Engineer: The target is the UPF0235 protein DMG25_06160 from Acidobacteriota: MARLPETSFHIDGNSVSFWVQVKPRSSRQGLELASPGELYLRIHAAPTEGQANEACVQFLARHLRLPQNSVSILAGSRSRRKLIRVTGRSARETVERLQTLVALGTEKESPESKAGRKRSRERGRLTTDN
The starting nanobody is: QVQLQESGGGLVQAGGSLRVSCAASGRTSSIYATAWFRQAPGKEREFLAAMLRGGLTDYGDSVRGRFTISRDYAKNSVDLQLDGLRPEDTAVYYCAAALELKDIENPNNYDYWGQGTQVTVSS

The predicted pose of the binder on its target:
């Protein structure tokens, strides 16, 4: 099961901060572990600053079940490499939900997951993330 | 309520290295981010690096890979190691502290500033 190292998360009170590399114009949205300590955040939106930033915030808020104003971009607003801050009720719960999203998103991109897709398997997550 | 004091500036040859230090005093437990900026004459302040409470760091694109921000616990300072220096790195280097986390690359989000230390890189 793919997981980010715990050192990838900066915790301060109920806030959790972490880096993502944004991949705009993707056919699927999700968090994907690209290498140890490096996350891709795939979004449908075009690569323009406003659309990409809004899509990142909307995706994370939706899947973490938080209001959009609980998610902000601390750095890299004009860059595909962004520092995201999430303020929820519990940093621990937020980290665990993030790790679940990472595991699911990384599973879809693994060689074993791609081999499973040859059987026309439908994953509801892809259709519900839009 | 927070005072910042930079040190370590000076004259160095191109390709050389220098270490600048930022000592903080006062209510330092209130600091969520410490950052280094620089400003050359006639230019806007440029973000170089930041260290968040807990050790998370961020770098400006122009200095990523050449500059390293770190905490020196013996000196109780946040230092910026300047490697591979070029004449265009010549500037006044400023330390800044923020009491809130907002866009950490924006100098307007920093509440306290040091007086600056001059770094001059000769050809």
């Amino acid at each position: 099961m793919a997981r980010l190292p715990e050192t990838s998360f900066h915790i301060d009170g109920n806030s959790v901060s972490f880096w993502v590399q944004v991949k705009p114009r993707s056919s699927r949205q999700g968090l994907e572990l690209a290498s140890p300590g490096e996350l891709y955040l795939r979004i449908h939106a075009a690569p323009t600053e406003g659309q990409a930033n809004e899509a990142c915030v909307q995706f994370l808020a939706r899947h973490l079940r938080l209001p959009q104003n609980s998610v902000s971009i601390l750095a890299g607003s004009r860059s595909r490499r962004k520092l995201i801050r999430v303020t929820g009720r519990s940093a621990r719960e937020t980290v665990e939900r993030l790790q679940t999203l990472v595991a699911l998103g990384t599973e879809k991109e693994s060689p074993e997951s791609k081999a499973g897709r040859k059987r026309s398997r439908e994953r509801g997550r892809l259709t519900t993330d839009n | 309520q927070v005072q910042l004091q930079e040190s370590g500036g000076g004259l160095v040859q191109a390709g050389g290295s220098l270490r600048v230090s930022c000592a903080a005093s006062g209510r330092t437990s209130s600091i969520y981010a410490t950052a280094w900026f620089r400003q050359a004459p006639g230019k806007e302040r440029e973000f170089l690096a930041a260290m968040l409470r807990g050790g998370l760091t961020d770098y400006g694109d122009s200095v990523r890979g050449r500059f390293t921000i770190s905490r020196d616990y013996a000196k109780n300072s946040v230092d910026l190691q300047l490697d591979g220096l070029r004449p265009e790195d010549t500037a006044v280097y400023y330390c800044a502290a923020a009491l809130e986390l907002k866009d950490i690359e924006n100098p307007n989000n920093y509440d306290y500033w040091g007086q600056g230390t001059q770094v001059t890189v000769s050809s």
How does it sit?

Analyst: Every structure and outcome here is computed rather than measured. Numbering runs sequentially along each chain, not by an antibody scheme. In the binder's CDR2, Leu52, Arg53 and Leu56 meet target His10, and Asp58 rests on target Trp19. CDR3 lies along target Leu74 and Ala75, with a backbone-to-backbone hydrogen bond from binder Ile104 to that leucine.

Engineer: Substitutions are always in the binder. What about D103L? Asp103 only grazes target Leu74, Ala75 and Ser77.

Analyst: Predicted binding is about the same, so the starting design remains the incumbent. Leucine settles against target Ala75 and Ser77, and binder Asp58 gains a salt bridge to target Arg81, without evident benefit.

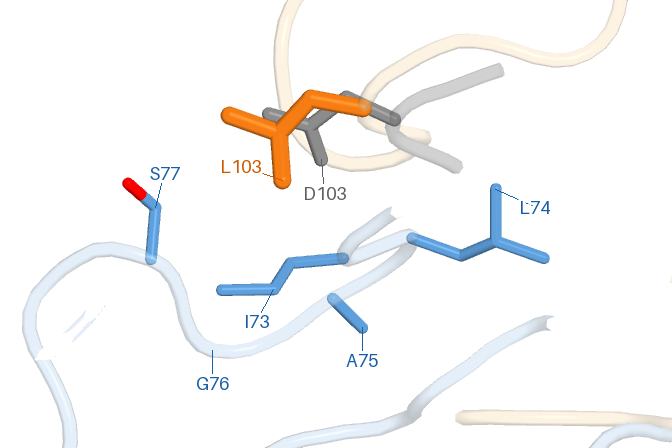
D103L beside target Ile73 through Ser77, with the old side chain gray, the new one orange and target residues blue. Only one of the repeated predictions is pictured each time, with dashes for its possible hydrogen bonds; the text goes by what most predictions agree on, which may be fewer bonds.

Engineer: And G55L+L101Y? Gly55 brushes target His10, and Leu101 rests on target Leu74.

Analyst: Predicted binding is far weaker. The mutant finds no reliable placement, so contacts cannot say why, though either larger residue might crowd the interface.

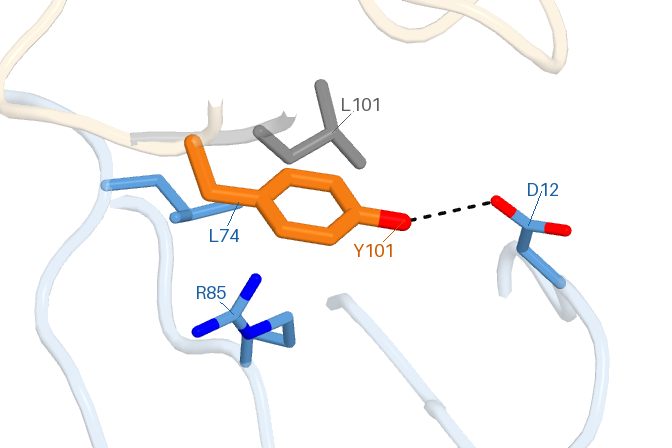
L101Y near target Asp12, Leu74 and Arg85.

Engineer: L52Y+T57I? Leu52 lies against target His10, while Thr57 just reaches target Trp19.

Analyst: The pair is predicted to diminish binding sharply. Again no dependable arrangement emerges, and neither substitution can be singled out.

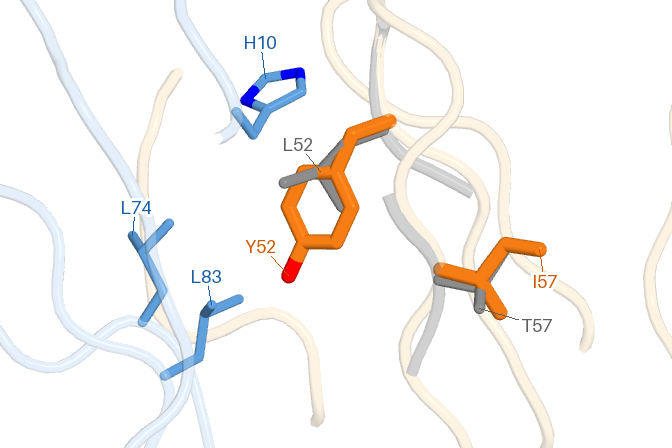
L52Y+T57I overlaid on the earlier pose, near target His10, Leu74 and Leu83.

Engineer: D58V+D103Y? Asp58 sits on target Trp19, and Asp103 skims target Leu74, Ala75 and Ser77.

Analyst: This is predicted to boost binding greatly and becomes the incumbent. Val58 keeps the tryptophan contact. Tyr103 covers target Ile73, Leu74, Ala75 and Ser77, hydrogen-bonding to Ser77 and the backbones of Gly76 and Ser77. Binder Arg53 gains a salt bridge to target Asp12. Uncharged residues probably suit these largely nonpolar patches better, though the credit cannot be divided.

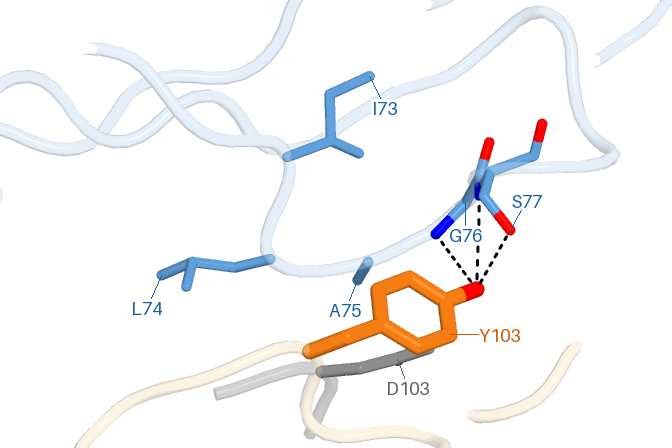
D103Y beside target Ile73 through Ser77.

Engineer: From there, V58L+K102R? Val58 contacts target Trp19, and Lys102 grazes target Leu74.

Analyst: Predicted binding is much weaker. Arg102 stays peripheral, Leu58 only brushes target Trp19, Ala75 and Leu83, and binder Ile104 comes off that alanine. Compact valine may fit better.

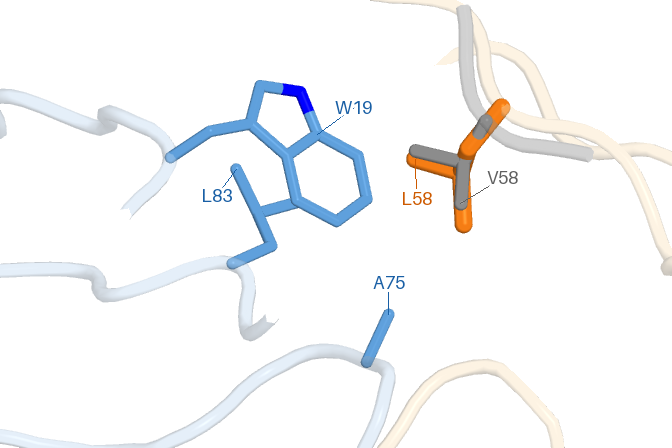
V58L near target Trp19, Ala75 and Leu83.

Engineer: What does Y103M do, given tyrosine's packing and hydrogen bonds along target Ile73 through Ser77?

Analyst: It leaves predicted binding essentially unchanged, and tyrosine stays. Methionine lies on target Ile73, Ala75 and Ser77 without those hydrogen bonds, suggesting that covering the surface matters more.

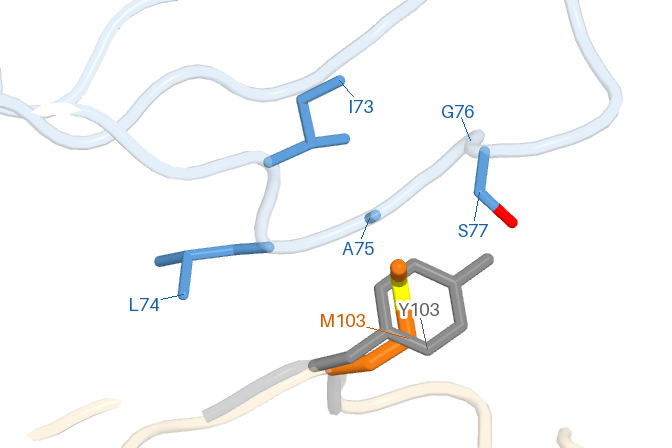
Y103M beside target Ile73 through Ser77.

Engineer: L52E+Y103I? Leu52 now lightly touches target Leu74 and Leu83, and Tyr103 spans its usual patch.

Analyst: Predicted binding is far weaker, and the binder shifts. Glu52 hydrogen-bonds to target His10 but approaches the negative target Asp12. Ile103 hardly reaches target Ile73 and Leu74. Repulsion and lost packing may both contribute.

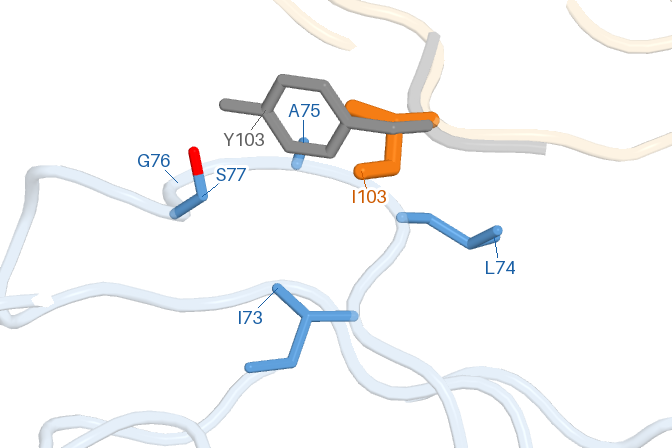
Y103I beside target Ile73 through Ser77.

Engineer: Y32W+I104V? Tyr32, in CDR1, grazes target Asp12. Ile104 bonds to the backbone of target Leu74 and leans on Ala75.

Analyst: Together they are predicted to diminish binding. Trp32 presses on target Asp12, which loses its salt bridge with binder Arg53. Val104 keeps the backbone bond but loses the alanine. Either loss could matter.

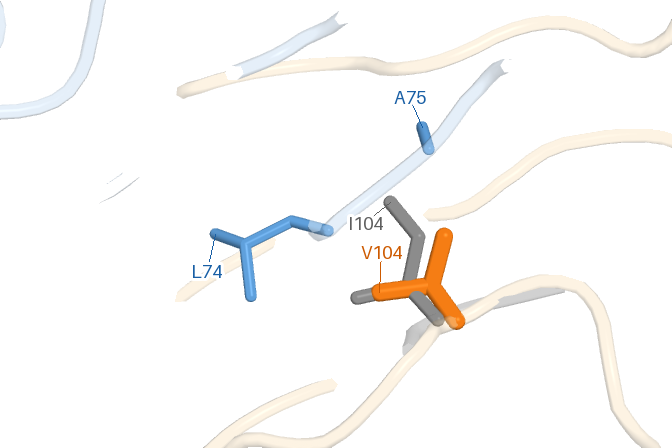
I104V beside target Leu74 and Ala75.

Engineer: L56M+Y103K? Leu56 contacts target His10 and Leu83, and Tyr103 covers the stretch around target Ala75.

Analyst: The mutant's predicted binding is much weaker. Met56 keeps both contacts, but Lys103 only skims the patch. The binder moves, gaining some contacts while losing its salt bridge to target Asp12. Lysine's charge may be a poor match here.

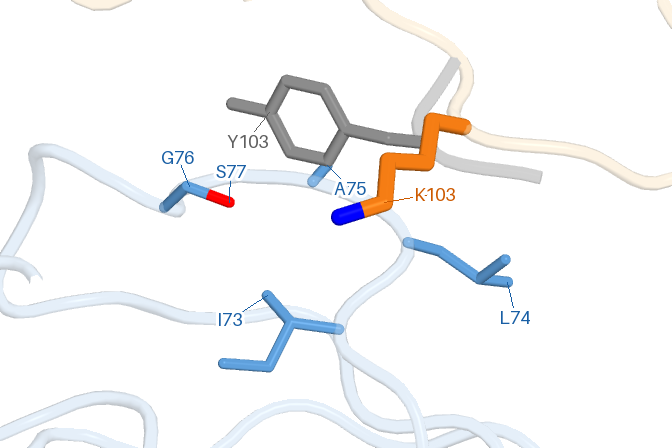
Y103K beside target Ile73 through Ser77.

Engineer: L52F alone? Leu52 has just slight contact with target Leu74 and Leu83.

Analyst: Predicted binding is weaker. Phenylalanine actually packs more closely against both, so the contacts do not explain it.

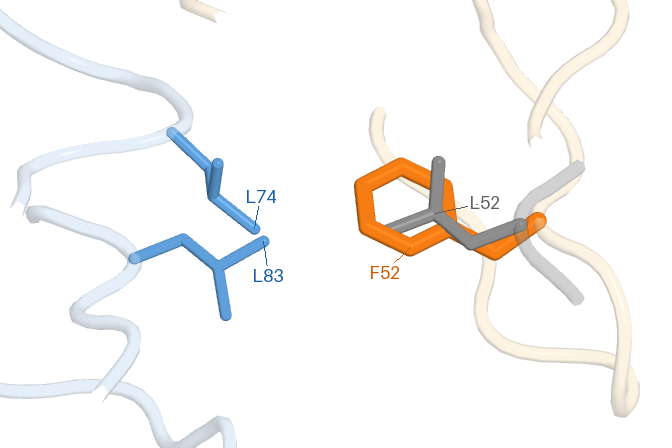
L52F near target Leu74 and Leu83.

Engineer: L101P? In the incumbent, Leu101 rests on target Leu74 and Arg85.

Analyst: Proline is predicted to boost binding and is carried forward. It keeps only the contact with target Arg85, which gains a hydrogen bond from binder Tyr32. Its ring may steady CDR3 or leave room for that tyrosine.

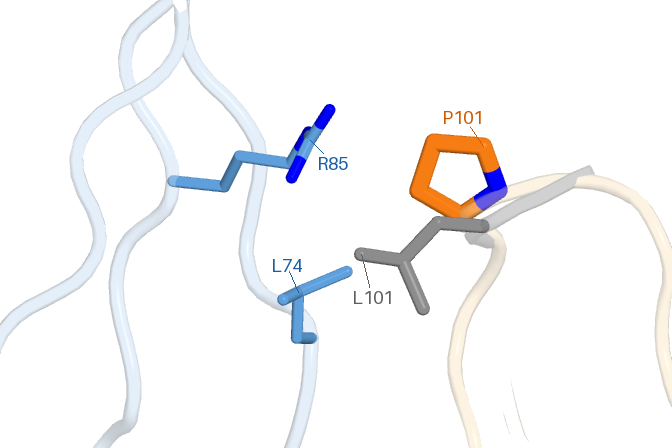
L101P near target Leu74 and Arg85.

Engineer: R53S+P101L? Arg53 forms the salt bridge with target Asp12, and Pro101 meets target Arg85.

Analyst: Predicted binding turns far weaker. Ser53 hydrogen-bonds to target Asp12 and, through backbone, His10, but offers no charge. Leu101 regains target Leu74, while binder Tyr32 loses its hydrogen bond. Removing proline probably explains part, and the missing salt bridge may add to it.

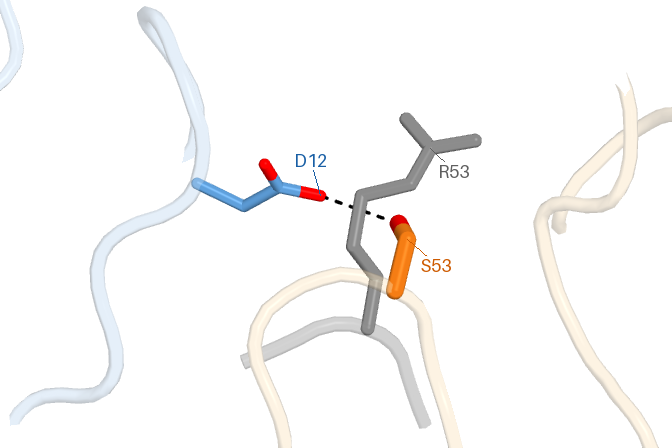
R53S beside target Asp12.

Engineer: G54E+L56V? Gly54 has no steady partner, and Leu56 sits on target His10 and Leu83.

Analyst: Predicted binding is stronger, making this the incumbent. Glu54 lies against target His10, Asp12 and Ser17, with a hydrogen bond to the serine and a salt bridge to target Arg85. Val56 keeps leucine's contacts and adds target Trp19. Together these gains apparently outweigh placing glutamate near an aspartate.

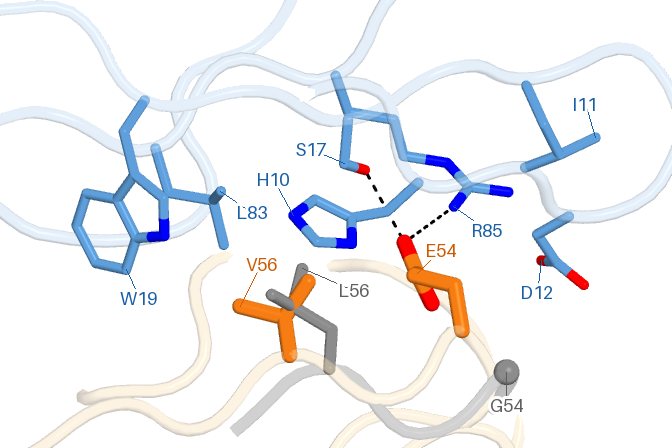
G54E+L56V among target His10, Asp12, Ser17, Trp19, Leu83 and Arg85.

Engineer: What about I104V by itself? Ile104 still holds target Leu74's backbone and touches Ala75.

Analyst: Predicted binding hardly changes, and isoleucine stays. Valine keeps the backbone bond without the alanine contact. That hints that tryptophan was the liability in Y32W+I104V, although the surrounding design differs.

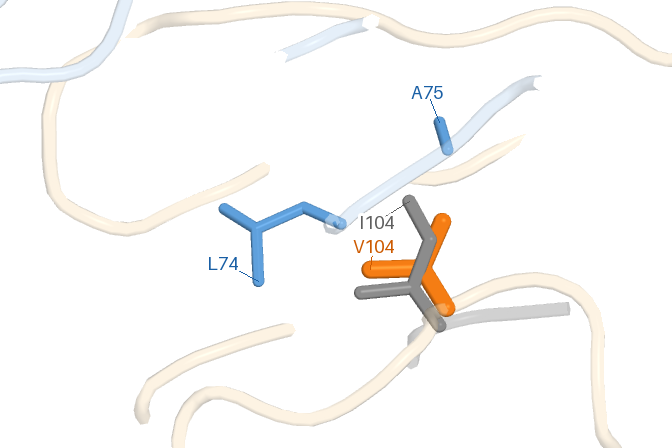
I104V beside target Leu74 and Ala75.

Engineer: Y32V? Tyr32 lies against target Arg85 and hydrogen-bonds to it.

Analyst: It is predicted to diminish binding. Valine scarcely reaches the arginine, and binder Tyr103 and Glu105 lose hydrogen bonds to the target backbone. Tyrosine's length and hydroxyl probably both help.

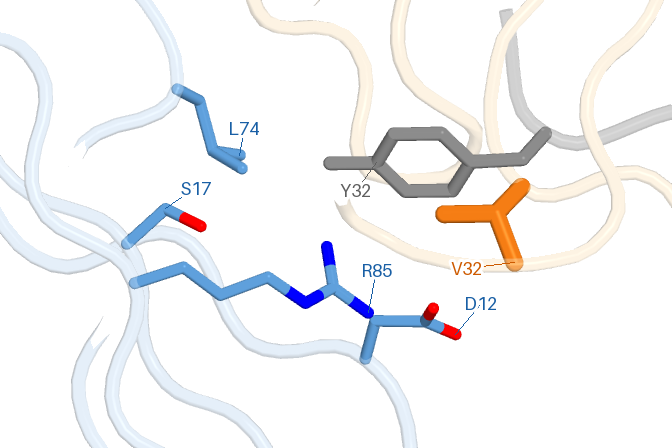
Y32V near target Asp12, Ser17, Leu74 and Arg85.

Engineer: Y32L+P101M? Both current residues contact target Arg85.

Analyst: Predicted binding comes out weaker. Met101 rests on target Leu74 and Arg85, while Leu32 merely brushes target Asp12. Losing the tyrosine's bond, the proline's rigidity or both could account for it.

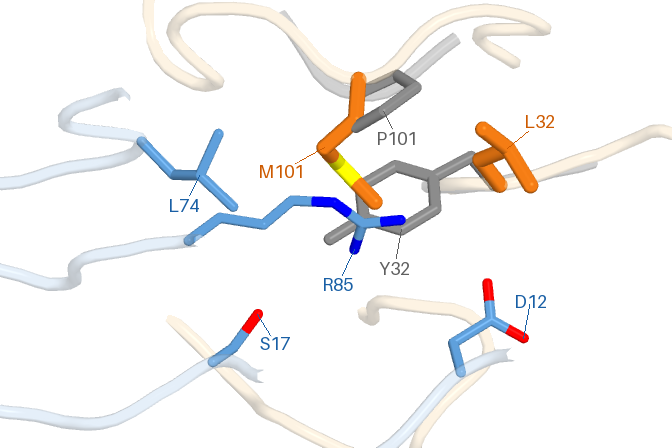
Y32L+P101M near target Asp12, Ser17, Leu74 and Arg85.

Engineer: E54H+K102F? Glu54 engages target His10, Asp12, Ser17 and Arg85, while Lys102 grazes target Leu74.

Analyst: This pair is predicted to diminish binding greatly. His54 retains only target Asp12, and Phe102 remains peripheral. Glutamate's lost salt bridge and hydrogen bond are plausible causes, though not isolated.

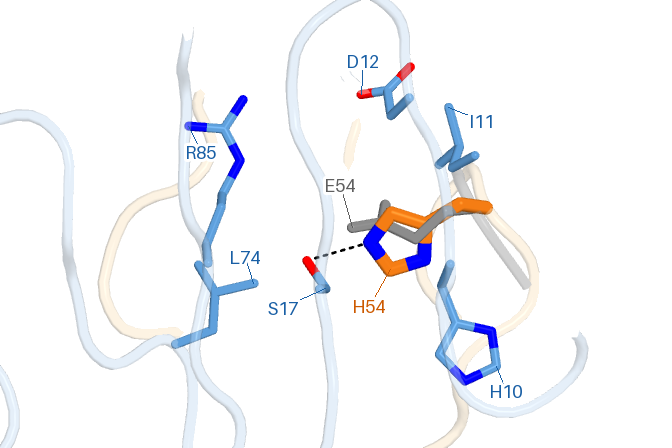
E54H near target His10, Asp12, Ser17 and Arg85.

Engineer: Which design is best overall?

Analyst: The incumbent, G54E+L56V+D58V+L101P+D103Y, whose predicted binding is far stronger than the starting design's: QVQLQESGGGLVQAGGSLRVSCAASGRTSSIYATAWFRQAPGKEREFLAAMLREGVTVYGDSVRGRFTISRDYAKNSVDLQLDGLRPEDTAVYYCAAALEPKYIENPNNYDYWGQGTQVTVSS

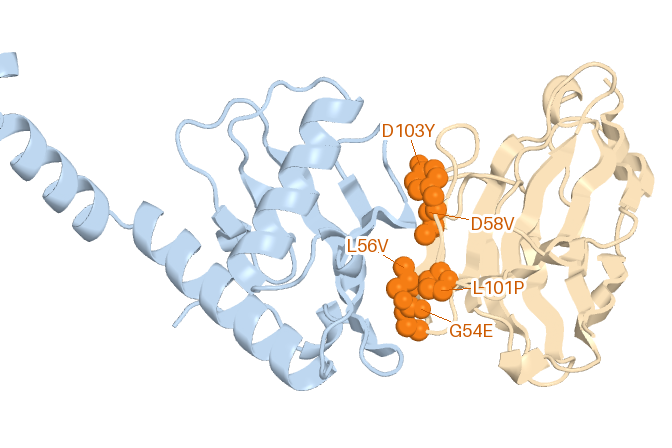
The final complex, with the target pale blue, the binder pale orange and substituted side chains as orange spheres.

Engineer: So what does this target want from a binder?

Analyst: The predictions favor compact nonpolar residues at binder positions 56 and 58, against target Trp19. At binder 103 they favor a long, uncharged side chain, tyrosine or methionine, over target Ala75 and Ser77. Binder 104 supplies a backbone bond to target Leu74 with either isoleucine or valine. The target's charges are best met by opposites: binder Arg53 for target Asp12, and binder Glu54 for target Arg85, supported by the binder's Tyr32 and Pro101.

They disfavor aromatic residues at binder 52 and shorter aliphatic ones at 32. On the less certain evidence of paired substitutions, they also discourage charge at 52 or 103, isoleucine at 103, leucine at 58, and giving up either salt bridge.